# Editing a nanobody against the protease Prp

The nanobody in this study covered a patch of the ribosomal processing cysteine protease Prp, from Bacillota, where a helix runs beside a strand. The patch offered exposed hydrophobic side chains, polar and acidic groups, and backbone atoms available for hydrogen bonding.

Target sequence: MVSILIKRDLSGLLCGFTCSGHADYSDKGFDIVCSGISALTQTTLLALNQLVDLELQVEAEPKTGFLDCKWSPDDPLKQAQADLLVGAMRLGLSEIQKLYPKNLKLLEVEV

Starting nanobody: EVQLVESGGGVVQPGGSLRLSCVASRITYSLLIMAWYRQTPGNQRDWLATIHIMGGTEYADSVKGRFTVSRDNAKNTVYLQMNSLRPEDTALYYCRDDNKGYWGQGTLVTVSS

Backbone model:
Amino acid sequence: MVSILIKRDLSGLLCGFTCSGHADYSDKGFDIVCSGISALTQTTLLALNQLVDLELQVEAEPKTGFLDCKWSPDDPLKQAQADLLVGAMRLGLSEIQKLYPKNLKLLEVEV
Amino acid sequence: EVQLVESGGGVVQPGGSLRLSCVASRITYSLLIMAWYRQTPGNQRDWLATIHIMGGTEYADSVKGRFTVSRDNAKNTVYLQMNSLRPEDTALYYCRDDNKGYWGQGTLVTVSS
């Protein structure tokens, strides 16, 4: 199972997301789910960095499928762009969770 | 405003090995998609290898099996391990942040007797 936490600060501003868990290679249906989750999360990470030019702090452990991405919401224009990109990621992940509820757990948390 | 810094270049005999390193000048700068290129005089820079933040790798056919790209996320460093070096591997080697388009200054590798 992959767990994804979308993080907001106490003011309600989006400030990061965390992926935990790994693609277990052994099942064709499971591999498709992990590929979709990886594409959504990594594309969003790259877009926040390149298209928004947001200064990201990223931690990654490929063995455990761990990816943590965080930033300080200090520019309202960049934050609005980040909200849109993460919102798009969340829509895609929500659809995957509906189809594969045993393989993905999507949560929003305050930090 | 971020600079990439390559190191580990030098002179080596044919059949030898070298390990190149690439770091960002700012420790908090995350290396997301990183690649190695090389350039000989009068030619364009040739792509060699790419490594993604989650460890996926890609190689040019010319170096597959001889070169290995790796990363240490705890040290925020990307490596190029070059084995079975040949005189034609003599070049200026660059790392590049392929997501942002930043280049390093290059490190020289010379393979000669």

All structures and binding changes described here were predicted by computation, and none was observed in an experiment. Residues are numbered sequentially along each chain, so nanobody positions do not follow an antibody numbering scheme.

At the start, the nanobody's CDR3 met the target's helix around Leu46, Asn49 and Gln50. CDR1 reached from that helix to the target's Val58 and formed a salt bridge through the binder's Arg26 with the target's Glu55. CDR2 extended toward the target's Ala60 and Leu67. Each trial was compared with the current lead, initially this starting design.

## 1. N99M

N99M, in CDR3, caused a large predicted loss. The binder's Asn99 had rested against the target's Leu46 and hydrogen-bonded to its backbone and to Asn49, while its own backbone bonded to the target's Gln50. Methionine lacks the amide for those side-chain bonds, which probably contributed, and the variant could not be placed reliably.

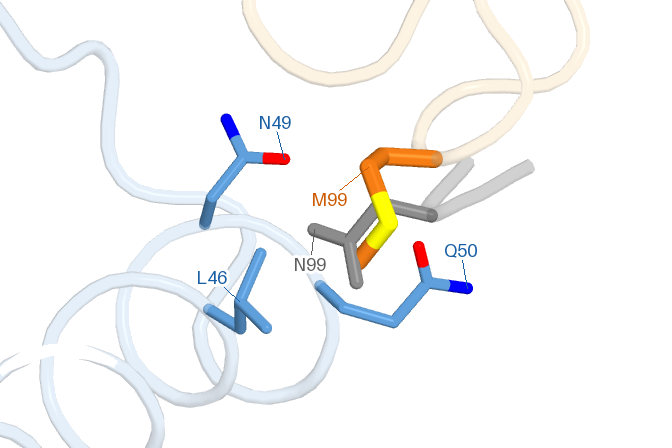
N99M beside the target's Leu46, Asn49 and Gln50, with the old side chain in gray, the new one in orange and target residues in blue. These views use one predicted model apiece and draw its polar contacts as dashes; some don't hold up in repeat predictions, and the text doesn't count them.

## 2. K100L

With K100L, also in CDR3, predicted affinity fell sharply. The binder's Lys100 had formed a salt bridge with the target's Asp53, lain along Asn49 and bonded to that residue's backbone. Leucine offers neither the charge nor the hydrogen-bond donor, a plausible reason why no dependable complex emerged.

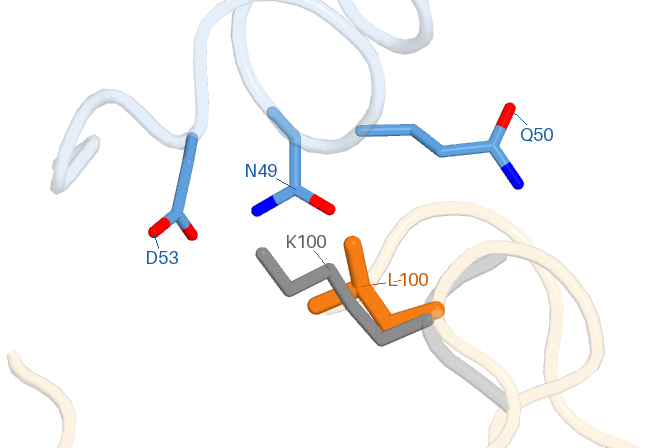
K100L, overlaid on the earlier design's pose, with the target's Asn49, Gln50 and Asp53.

## 3. N99I

N99I made the nanobody far less likely to bind, by the model. Isoleucine might suit the target's Leu46, but it cannot reproduce asparagine's side-chain bonds to the helix. The binding mode became uncertain, suggesting that hydrophobic contact alone was a poor substitute.

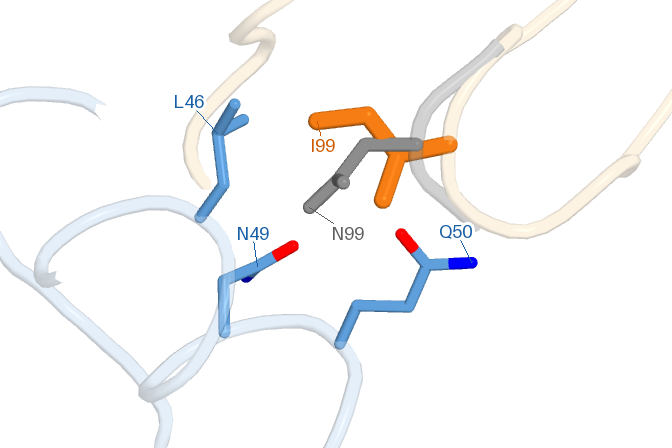
N99I with the target's Leu46, Asn49 and Gln50.

## 4. S30M

S30M, in CDR1, gave much lower predicted affinity. The binder's Ser30 had touched the target's Val58 and hydrogen-bonded to the backbone of Leu56 and Val58. Methionine is longer and has no hydroxyl, so it probably fitted poorly against this exposed backbone. No trustworthy pose was found.

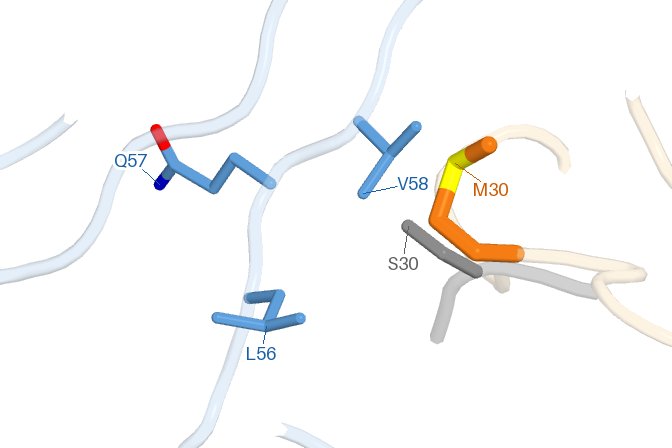
S30M with the target's Leu56, Gln57 and Val58.

## 5. T28D

Predicted affinity fell with T28D, in CDR1. The binder's Thr28 had only grazed the target's Glu55 and Leu56. A new negative charge near that glutamate may have been repelled, although the variant's placement was too uncertain to show this.

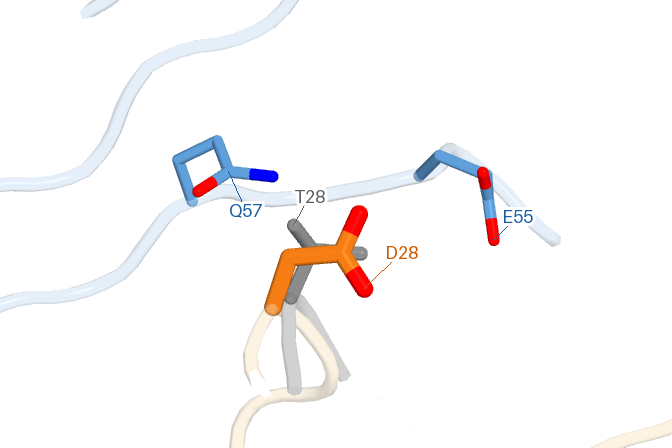
T28D with the target's Glu55 and Gln57.

## 6. M54F

M54F, in CDR2, brought a predicted loss. The binder's Met54 had nestled against the target's Gly65 and Leu67. Phenylalanine is also hydrophobic, but its rigid ring may not follow the surface as a flexible chain can. The model did not settle on a pose.

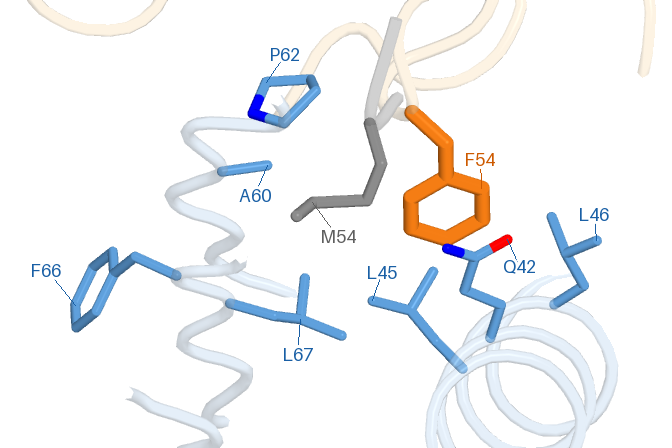
M54F with the target's Gln42, Leu45, Leu46, Ala60, Pro62, Phe66 and Leu67.

## 7. S30G

S30G lowered predicted affinity steeply. Glycine removed the side chain with which the binder had met the target's Leu56 and Val58, and it may also have loosened the loop. The complex was poorly defined, so excess bulk could not be the only hazard here.

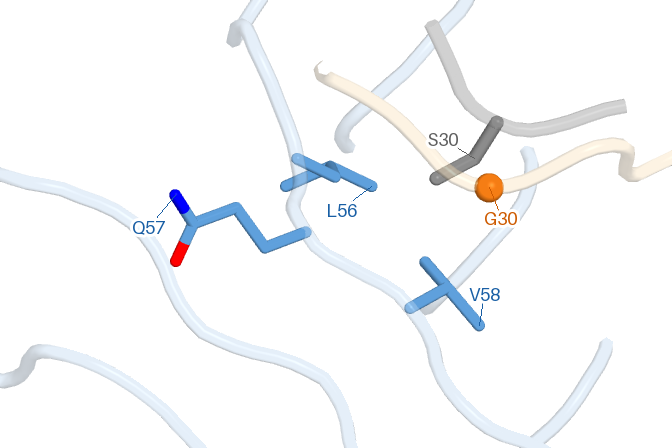
S30G with the target's Leu56, Gln57 and Val58.

## 8. S30R

S30R produced a large predicted loss. Arginine can donate hydrogen bonds, but its donors lie at the end of a long chain, probably too far out for the target backbone that serine had reached. Again, the nanobody had no reliable placement.

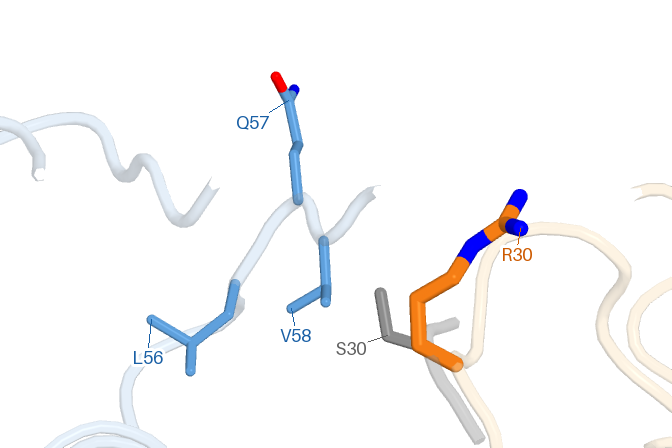
S30R with the target's Leu56, Gln57 and Val58.

## 9. L32M

After L32M, in CDR1, the nanobody was less likely to bind, by the model. The binder's Leu32 had sat between helix and strand, touching the target's Leu46, Asn49 and Val58. Its branched shape may have filled that space better than methionine, whose pose remained unresolved. The starting design was still the current lead.

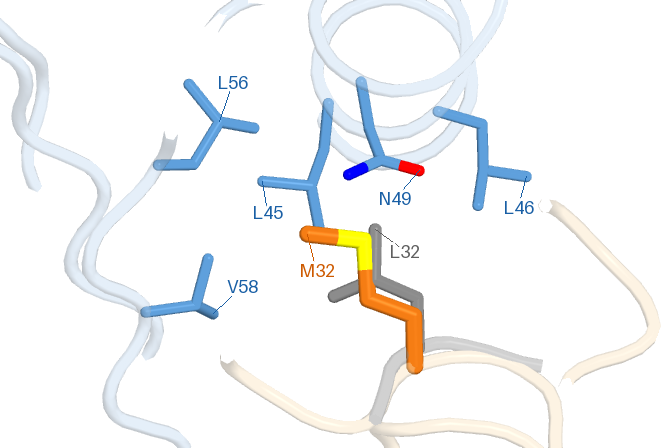
L32M with the target's Leu45, Leu46, Asn49, Leu56 and Val58.

## 10. H52R

Predicted affinity rose with H52R, in CDR2. Neither histidine nor arginine made persistent contact with the target, so the contacts did not explain the gain. An indirect effect on loop shape or overall charge was possible. This variant became the current lead.

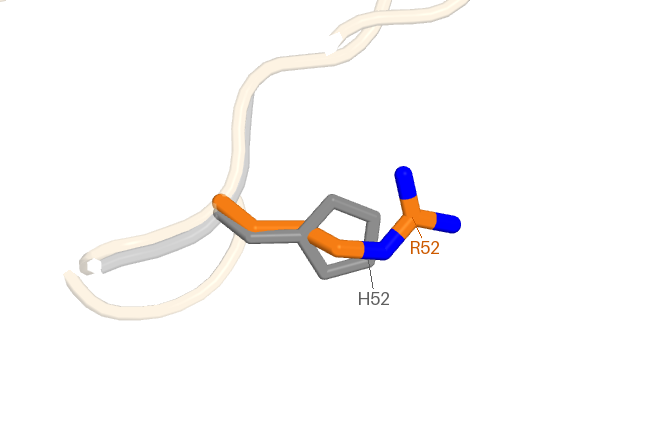
H52R, with no target residue near enough to be drawn.

## 11. S30Q

S30Q, added alongside Arg52, lowered predicted affinity. In the current lead, the binder's Ser30 bonded to the backbone of the target's Val58. Glutamine kept touching Val58 but lost that bond, and the binder's Asn99 lost its side-chain bonds to the target's Leu46 backbone and Gln50. The longer side chain may have nudged the interface out of register.

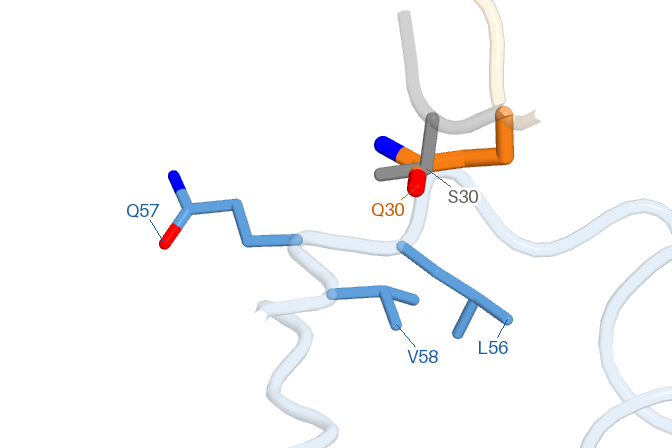
S30Q with the target's Leu56, Gln57 and Val58.

## 12. N99V

N99V resulted in a predicted loss. Valine lay against the target's Leu46, Asn49 and Gln50 and kept the backbone bond to Gln50, but asparagine's side-chain bonds disappeared. The binder's Leu32 also lost contact with the target's Leu46. Added nonpolar contact apparently did not make up for these losses.

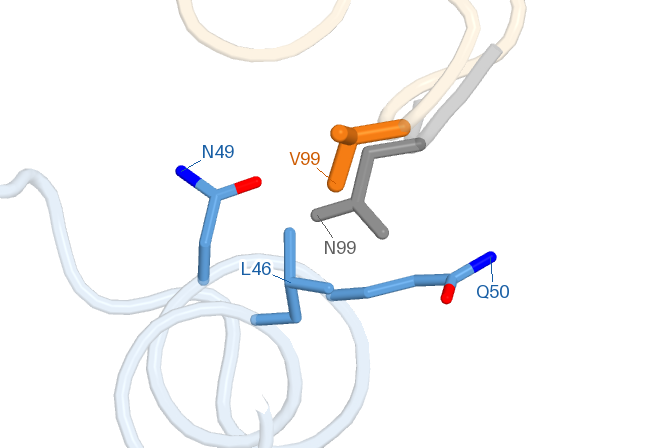
N99V with the target's Leu46, Asn49 and Gln50.

## 13. S30N

S30N yielded a predicted gain. Asparagine stayed against the target's Val58 and bonded to the backbone of Leu56, replacing serine's bond to Val58. The binder's Asn99 gave up its side-chain bond to the target's Gln50, so the benefit was not simply more bonds. A short amide probably had a suitable reach, where glutamine's was too long. The current lead now carried H52R and S30N.

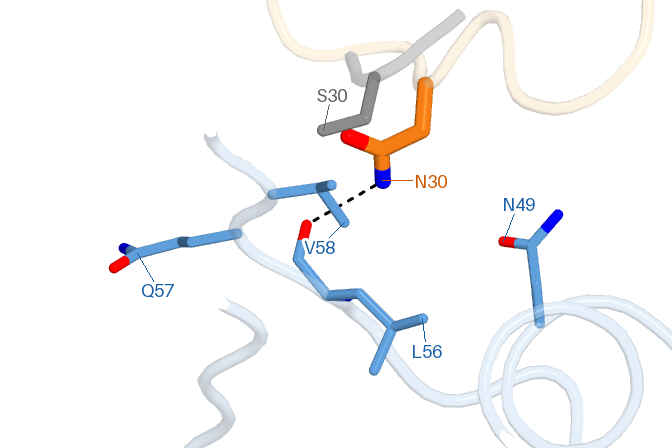
S30N with the target's Asn49, Leu56, Gln57 and Val58.

## 14. M54I

With M54I, predicted affinity was far lower. In the current lead, the binder's Met54 touched the target's Gln42, Gly65 and Leu67, whereas the variant had no credible pose. Isoleucine is shorter and branches near the backbone. Together with the phenylalanine result, this suggested that the site needed a slender, flexible chain.

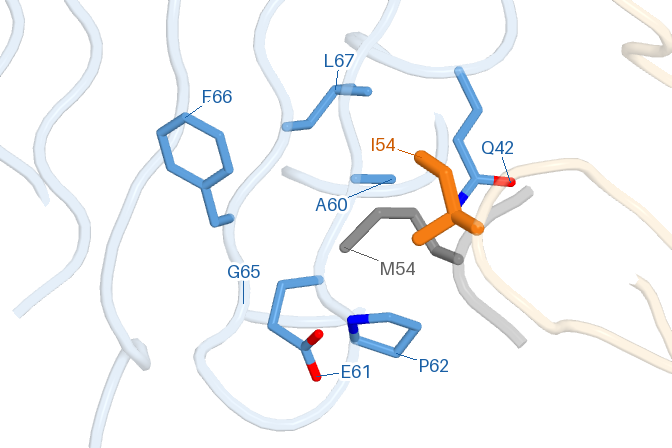
M54I with the target's Gln42, Ala60, Glu61, Pro62, Gly65, Phe66 and Leu67.

## 15. N99Q

Predicted affinity fell with N99Q. Glutamine preserved the bonds to the target's Leu46, Asn49 and Gln50 and added packing against Gln50. Elsewhere, however, the binder's Ile53 left the target's Val58, and the binder's Lys100 lost its bond to the target's Asn49 backbone. The extra methylene apparently disturbed the wider fit, so length seemed to matter as well as the amide.

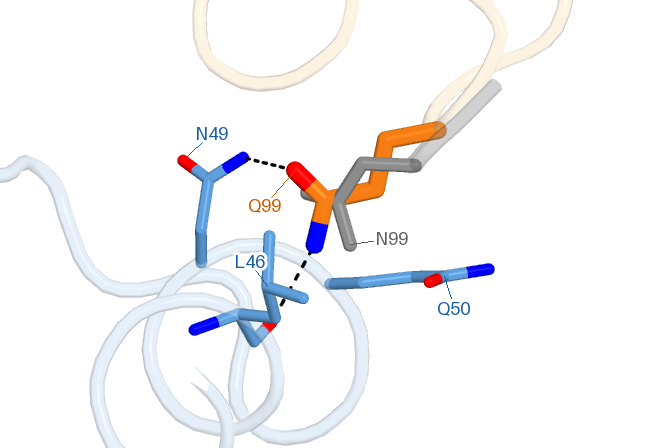
N99Q with the target's Leu46, Asn49 and Gln50.

## 16. I33L

I33L, in CDR1, gave a large predicted gain. Both side chains lay against the target's Leu46, so the contact partner did not explain the difference. Moving the branch farther from the backbone may have improved the fit or eased the loop's conformation. This edit was kept.

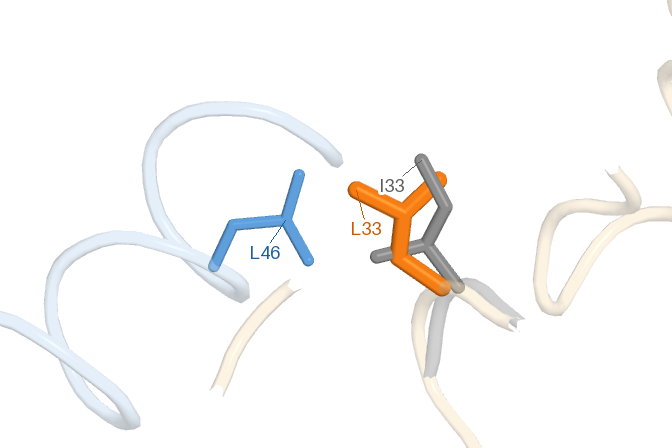
I33L with the target's Leu46.

## The final design

The best design combined H52R, S30N and I33L. Its predicted affinity was far higher than that of the start, and its interface was modelled with confidence.

Final nanobody: EVQLVESGGGVVQPGGSLRLSCVASRITYNLLLMAWYRQTPGNQRDWLATIRIMGGTEYADSVKGRFTVSRDNAKNTVYLQMNSLRPEDTALYYCRDDNKGYWGQGTLVTVSS

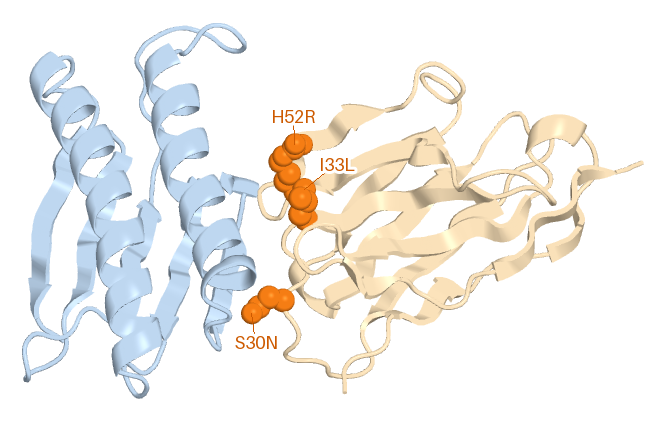
The whole final complex, with the target in pale blue, the binder in pale orange and side chains that differ from the start as orange spheres.

## What this target wants from a binder

The predictions favored a closely fitted hydrophobic center. The binder's Leu32 covered the target's Leu45, Leu46, Asn49 and Val58, with the binder's Leu33 also against Leu46. The binder's flexible Met54 spread across the target's Gln42, Pro62, Gly65, Phe66 and Leu67.

Around that center, they favored polar groups with a suitable reach: the binder's Asn30 for the target's Leu56 backbone, its Asn99 for the target's Leu46 backbone and Asn49, and its Lys100 for the target's Asp53. The binder's Ile53 and framework Asn73 met the target's Ala60 through packing and a hydrogen bond to its backbone, respectively, but neither was tested. Arginine was preferred at binder position 52 for no visible reason.

The predictions argued against long side chains or glycine at binder position 30, hydrophobic replacements at 99 or 100, a longer amide at 99, and an acid at 28. Even among hydrophobic residues, shape mattered: they favored leucine over methionine at 32, leucine over isoleucine at 33, and methionine over isoleucine or phenylalanine at 54.